User: The target is a protein phosphatase from Catenulispora: MGGHEYIDAAGQWTPAIVADEFDAVYSLHTRAGHGPADGVRHLVLEVPDGVLTAAQLRAVDRFAATAARDFADGQRLLVRCRAGMNRSGLVVASILIRSGFPLPDAVATVRRRRAAGALNNAHFVAYLETGFDLAAQLTALGTVD

The starting minibinder is: DPNRRSLTIRVKLNRDGEPDTIVIRARRDGDRVRFSVYSKRTGRTIRGEVELENVVEEVRRAIRRV

Predicted starting complex, target first:
Amino acid sequence: MGGHEYIDAAGQWTPAIVADEFDAVYSLHTRAGHGPADGVRHLVLEVPDGVLTAAQLRAVDRFAATAARDFADGQRLLVRCRAGMNRSGLVVASILIRSGFPLPDAVATVRRRRAAGALNNAHFVAYLETGFDLAAQLTALGTVD
Amino acid sequence: DPNRRSLTIRVKLNRDGEPDTIVIRARRDGDRVRFSVYSKRTGRTIRGEVELENVVEEVRRAIRRV
């Protein structure tokens, strides 16, 4: 997933524009020199495009909750990742669910707006369906600490 | 012992417009997890044994069926 999209306070999808027109950028991967313009908030949480640890699930839960509050406050958000459409799709779907979308509608919206292959990581769909908190508790069975 | 952990989780949720309480019990033995999912509304229990990496998906599937 190399594109950028944002969602406004009314839940409308708008094609991504590479500029400083966003109030906040939520990145699930970053590179030097790829940060947003000055004055635009940049929040970073790097997670793999695959099975997440319990700590990563809890971090994604907090990351998505913060983004959903910004979204509810009417902020224009850019949610991005470096490759694939799974990590950014996971967070966007979570924002929509937290905003009142039924889960099937949130997943369909992400897939329609980015590509039919978006959210093709079955683990991520299971996390959304289970809820990040429950998923983290179950995943914690595998923690060595 | 991290290879023999267990947990019990109680989840309150709405299914088909009706509330339910789901009780999930899971016990790890090495790389495998034995689990049960109980629905208070239906009285049904679904049990399974899966690889640790698949536990979230399989518990999710059990919740949908119970």
């Amino acid at each position: 997933m190399g594109g950028h999209e944002y969602i406004d306070a009314a839940g409308q999808w708008t094609p991504a524009i590479v500029a400083d027109e966003f109030d906040a950028v939520y990145s699930l991967h970053t590179r030097a020199g790829h940060g947003p313009a000055d004055g635009v908030r940049h929040l970073v949480l790097e997670v793999p495009d695959g099975v997440l640890t319990a700590a990563q699930l809890r971090a994604v839960d907090r990351f998505a909750a913060t983004a959903a509050r910004d979204f509810a406050d009417g902020q224009r958000l850019l949610v991005r990742c470096r490759a694939g459409m799974n990590r950014s799709g996971l967070v966007v779907a979570s924002i929509l669910i937290r905003s009142g979308f039924p889960l099937p509608d949130a997943v369909a919206t992400v897939r329609r707006r980015r590509a039919a292959g978006a959210l093709n990581n079955a683990h991520f769909v299971a996390y959304l369906e289970t809820g990040f908190d429950l998923a983290a508790q179950l995943t914690a069975l595998g923690t060595v600490d | 012992d991290p290879n023999r952990r267990s947990l019990t989780i109680r989840v309150k949720l709405n299914r088909d417009g009706e509330p339910d309480t789901i009780v999930i019990r899971a016990r790890r033995d090495g790389d495998r997890v034995r689990f049960s999912v109980y629905s208070k509304r239906t009285g049904r229990t679904i049990r399974g044994e899966v690889e640790l990496e698949n536990v979230v998906e399989e518990v999710r599937r059990a919740i949908r069926r119970v």

Expert: All structures and shifts in binding described here are computed predictions, untested by experiment.

User: What does Arg5Pro/Ile9Val do to the binder?

Expert: Loop residue Arg5 hydrogen-bonds to the target backbone at Ala140 and Thr143, touches Leu141 and salt-bridges Asp145. Ile9, on strand 1, meets target Leu134, Gln137 and Leu138. Computed binding is essentially unchanged, so the start remains the baseline. Proline only grazes Leu141 and valine loses Leu138, suggesting the missing contacts are dispensable.

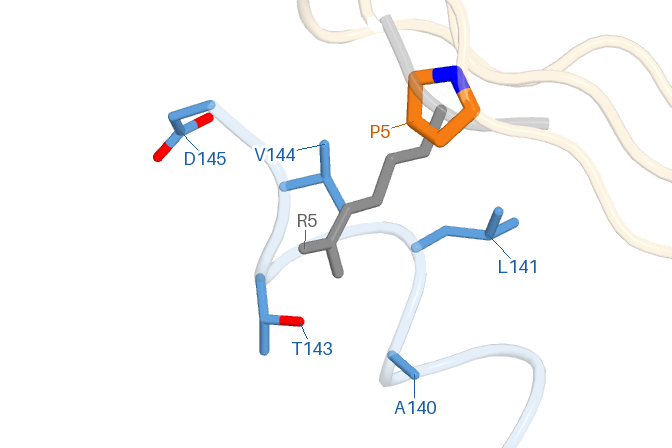
Arg5Pro near target Ala140, Leu141 and Asp145, with the old side chain gray, the new orange and target residues blue. Throughout, dashed lines are the polar contacts of just the one model drawn; the text counts only contacts that most of the models share.

User: And Ile9Val/Val56Ser?

Expert: Along with Ile9, this changes Val56, a helix residue resting against target Tyr127, Thr130, Ala135 and Leu138. The variant scores level with the baseline. It docks differently, with Val9 on Leu138 and Thr139 and serine skimming Gln137 and Leu141, so it says little about the original pose.

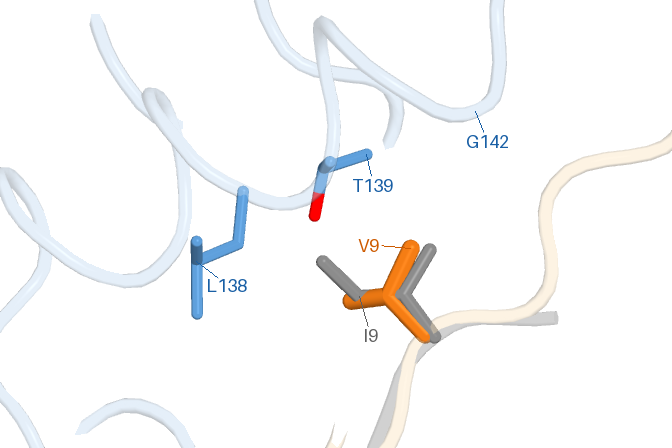
Ile9Val near target Leu138 and Thr139, with the old binder overlaid on the new pose.

User: What about Asp16Pro/Arg60Met?

Expert: Asp16, in a loop, has no lasting target contact, while helical Arg60 touches target Ala126 and salt-bridges Glu129. Predicted affinity holds steady. Proline makes no contact either, and methionine lies against Glu129 and Thr130, perhaps offsetting the lost charge pair.

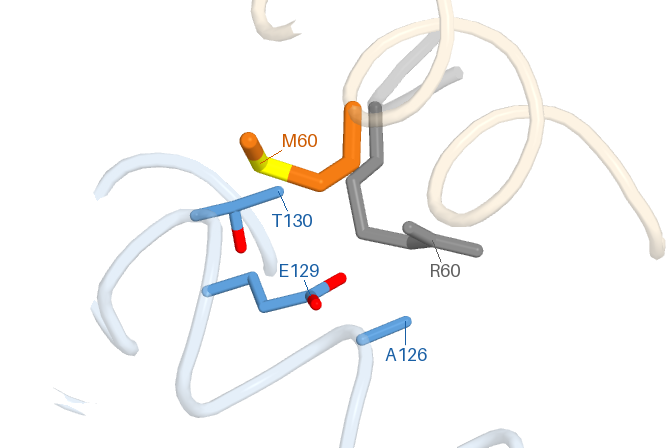
Arg60Met beside target Ala126, Glu129 and Thr130.

User: How does Leu7Trp/Ile24Leu fare?

Expert: Leu7, on strand 1, nestles against target Leu138 and Leu141, and Ile24, on strand 2, against Leu134. Computed binding goes down sharply, and no reliable pose emerges. Tryptophan may be too bulky, though neither mutation is tested alone.

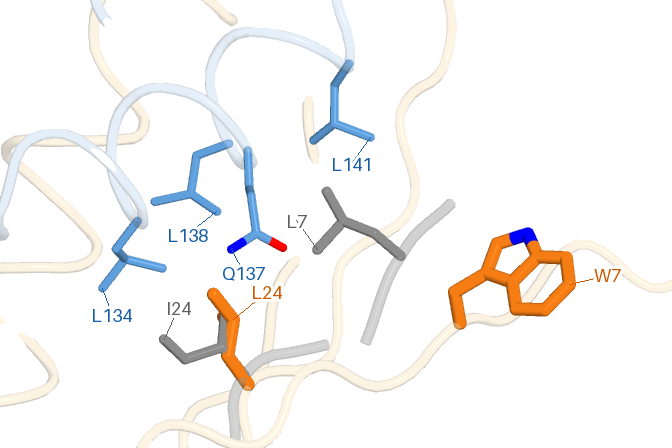
Leu7Trp/Ile24Leu overlaid on the earlier pose, near target Leu134, Leu138 and Leu141.

User: And Leu7Phe/Arg28Thr?

Expert: Leu7 has those same neighbors, and Arg28, on strand 2, hydrogen-bonds to the backbone of target Leu141. This scores below the baseline, with its placement uncertain. A crowding ring or the loss of arginine's reach could be responsible.

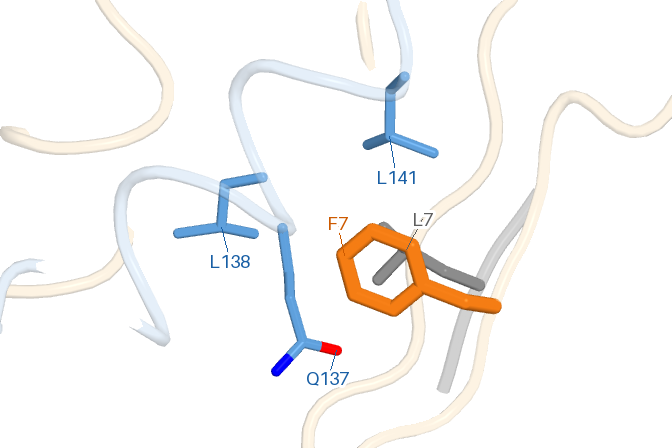
Leu7Phe beside target Gln137, Leu138 and Leu141.

User: What happens with Arg5Val/Arg60Phe?

Expert: These arginines pair with target Asp145 and Glu129, respectively. Predicted affinity is about the same. Valine meets Leu141, and phenylalanine covers Glu129 and Thr130. Binder Leu7 and Ile9 shed some packing, possibly balanced by a new backbone hydrogen bond from Pro2 to target Gly142.

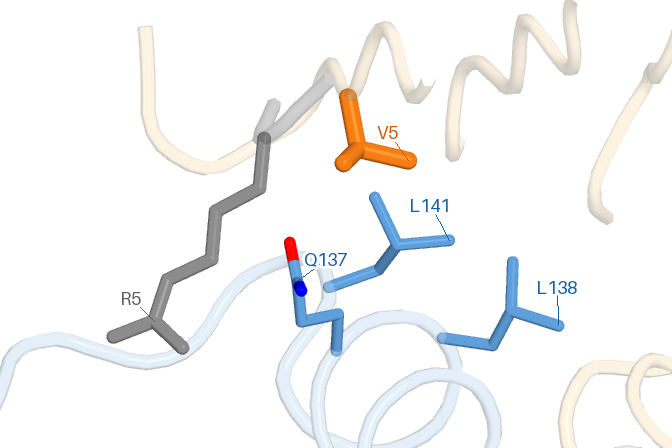
Arg5Val near target Gln137, Leu138 and Leu141, with the old binder overlaid on the new pose.

User: What about Ser6Arg/Glu57Asp?

Expert: Ser6, on strand 1, only brushes target Leu141, as helical Glu57 does Ala126. Computed binding hardly moves. Both replacements remain just as marginal, which probably explains the tie.

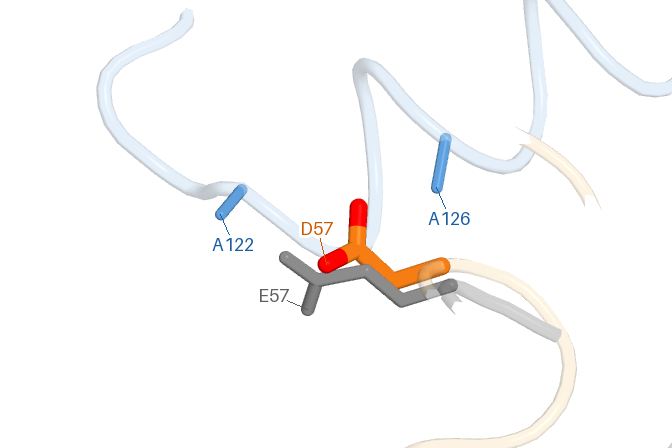
Glu57Asp beside target Ala122 and Ala126.

User: And Arg5Lys/Glu53Lys?

Expert: Arg5 holds the target's tail, while Glu53, on the helix, grazes target His123. This step scores on a par with the baseline. Both lysines make only faint contact. Binder Arg4 gains a backbone hydrogen bond to target Gly142 as Leu52 loses its packing, perhaps an even trade.

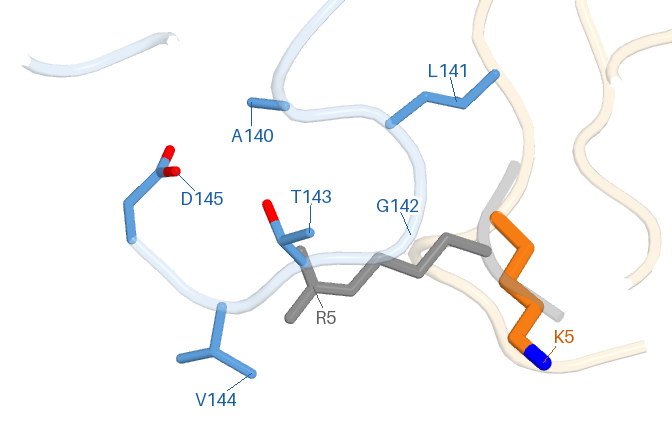
Arg5Lys alongside target Ala140 through Asp145.

User: What does Leu7Ala/Val11Ile do?

Expert: On strand 1, Leu7 contacts target Leu138 and Leu141, and Val11 contacts Leu134. Predicted affinity stays similar. Alanine scarcely reaches Leu141, and isoleucine only skims Leu134. Position 7 seems to tolerate shrinking better than enlargement.

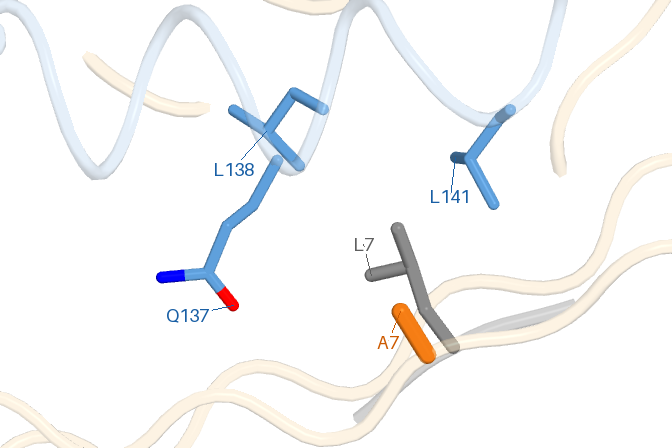
Leu7Ala beside target Gln137, Leu138 and Leu141.

User: How about Glu53Gly/Arg64Tyr?

Expert: Glu53 lightly touches target His123, and Arg64, late in the helix, salt-bridges Glu129. Computed binding is effectively unchanged. Neither new residue keeps a stable contact, so that bridge appears expendable in this design.

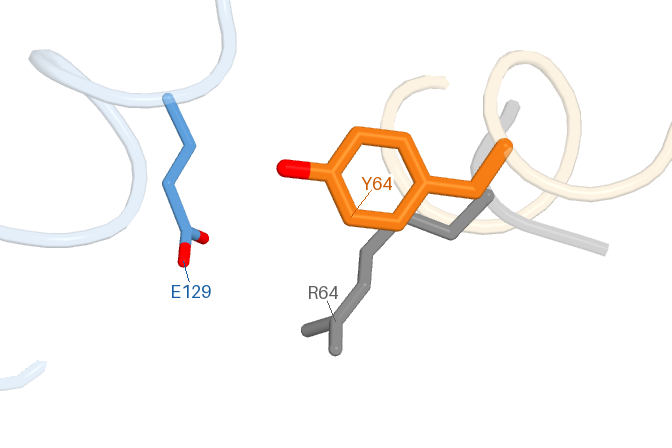
Arg64Tyr near target Glu129.

User: And Arg5Tyr/Leu7Phe?

Expert: Both original residues touch target Leu141, with Arg5 also bonding to the tail and Leu7 meeting Leu138. Predicted affinity is lower, and there is no dependable pose. Every variant with an aromatic residue at position 7 has lost ground, which points to crowding, although each carries a second mutation.

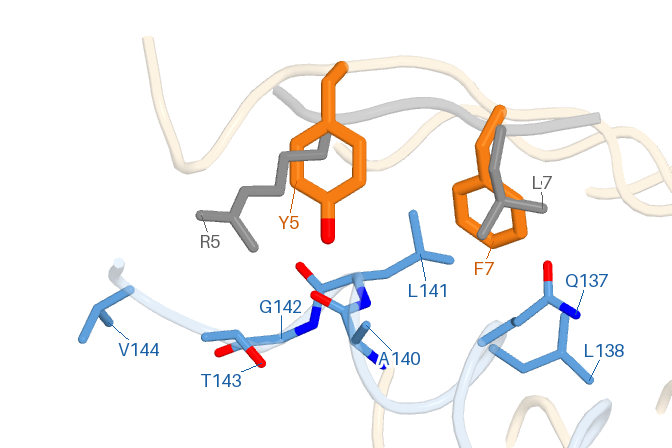
Arg5Tyr/Leu7Phe overlaid on the earlier pose, near target Leu138, Leu141 and Thr143.

User: What happens with Asp1Asn/Glu57Ile?

Expert: Asp1, at the binder's tip, has no steady partner, and Glu57 just brushes target Ala126. Computed binding goes up greatly, making this the new baseline. Asn1 stays free, while Ile57 settles against Ala122, His123 and Ala126 on a target helix. Binder Arg5 loses its hydrogen bonds, and Arg4 gains one to the backbone of target Gly142. The likeliest reason is that a hydrophobic side chain suits this alanine-rich patch better than glutamate or aspartate, though Asn1 could contribute.

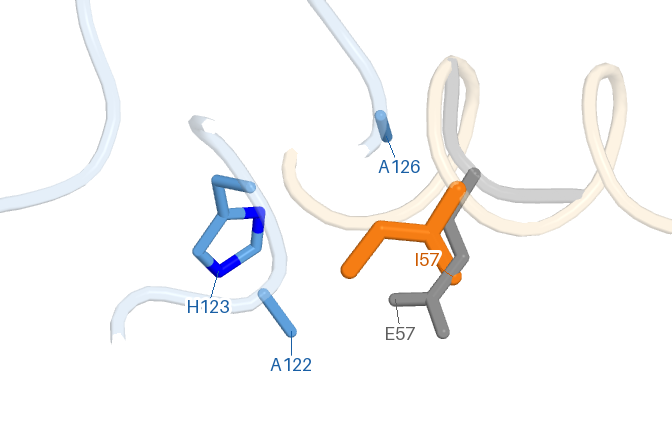
Glu57Ile beside target Ala122, His123 and Ala126.

User: From there, what does Arg5Ala/Arg64Lys do?

Expert: Arg5 now only grazes target Leu141 and Gly142, while Arg64 still salt-bridges Glu129. The variant scores far below the baseline. Alanine rests on Leu141, lysine finds no stable partner, and binder Arg4 loses its backbone bond. These losses may matter, but both arginines have been replaced without cost in earlier steps, so the contacts do not fully explain the drop.

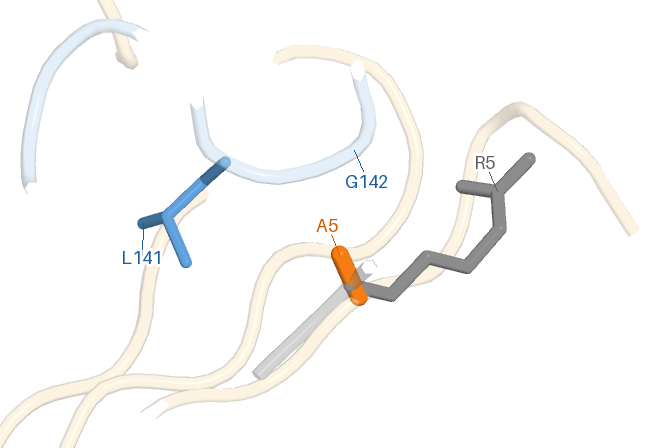
Arg5Ala near target Leu141 and Gly142.

User: And Ile9Val/Arg60Asn?

Expert: Here Ile9 touches target Leu134 and Gln137, and Arg60 lies against Thr130 and Glu129, forming a salt bridge with the latter. Predicted affinity is higher, and both mutations join the baseline. Valine keeps only Leu134, while asparagine retains both neighbors and hydrogen-bonds to Glu129. A short amide may cost less to hold in place than flexible arginine, and it offers a bond that methionine and phenylalanine cannot. Valine's share is not isolated.

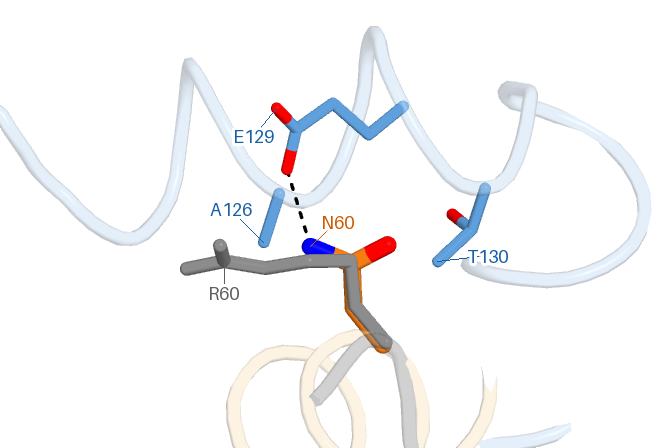
Arg60Asn beside target Ala126, Glu129 and Thr130.

User: What about Asn3Asp/Val55Leu?

Expert: Loop residue Asn3 leans on target Gly142, and helical Val55 on Leu138. Computed binding goes down. Aspartate lets go, leucine still meets Leu138, and binder Leu7 loses target Gln137. The added charge may suit the tail poorly, or the larger leucine may disturb nearby packing.

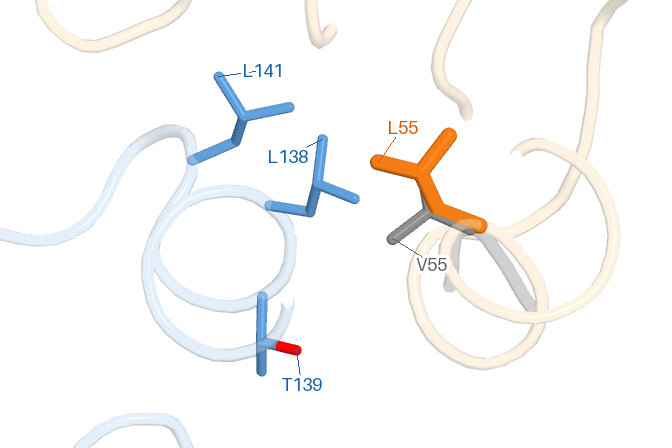
Val55Leu beside target Leu138, Thr139 and Leu141.

User: How does Val59Met/Ile63Thr fare?

Expert: From the helix, Val59 presses against target Leu138 and Ile63 skims Leu134. Predicted affinity is much lower, with no trustworthy pose. Methionine could overfill the space, or polar threonine could weaken the helix and its hydrophobic face.

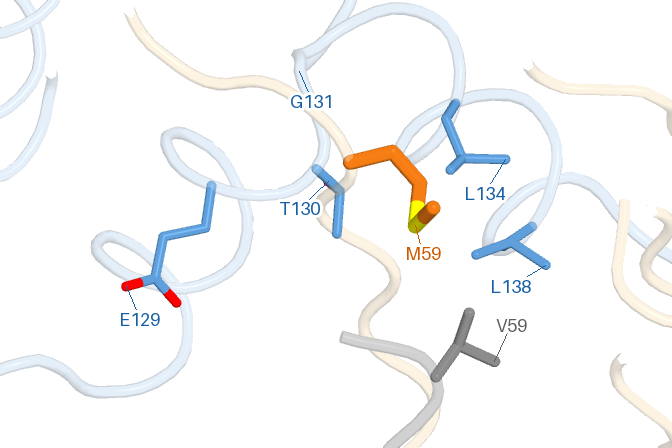
Val59Met overlaid on the earlier pose, near target Thr130, Leu134 and Leu138.

User: Which design is best overall, and what does this target want?

Expert: The best carries Asp1Asn/Ile9Val/Glu57Ile/Arg60Asn and scores far above the start, with a confidently predicted interface: NPNRRSLTVRVKLNRDGEPDTIVIRARRDGDRVRFSVYSKRTGRTIRGEVELENVVIEVNRAIRRV

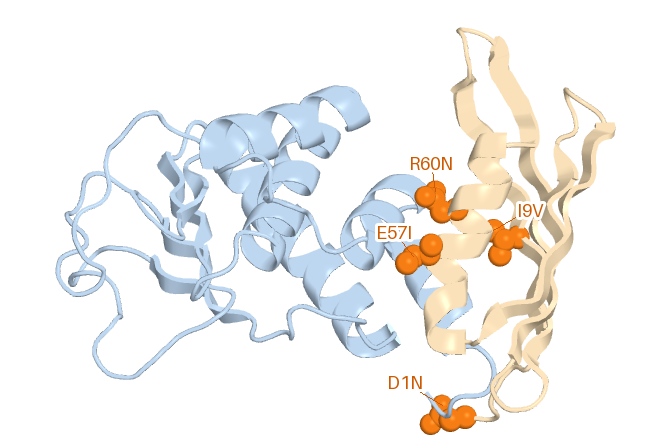
The whole final complex, with the target pale blue, the binder pale orange and side chains that differ from the start as orange spheres.

The predictions favor a hydrophobic face around target Leu134, Leu138 and Leu141, built from binder Leu7, Val9, Ile24 and Val33 on the strands and Val55, Val56 and Val59 on the helix. They favor extending it with isoleucine at position 57, against target Ala122 and His123, and placing a short hydrogen-bond donor, asparagine, at position 60 beside target Glu129. Binder Arg4 and Arg28 hold the target backbone at Gly142 and Leu141, respectively.

Because the mutations come in pairs, the cautions are tentative. The predictions argue against aromatic rings at position 7, acidic residues at 3 and 57, longer side chains at 55 and 59, threonine at 63, and exchanging Arg5 and Arg64 together for alanine and lysine.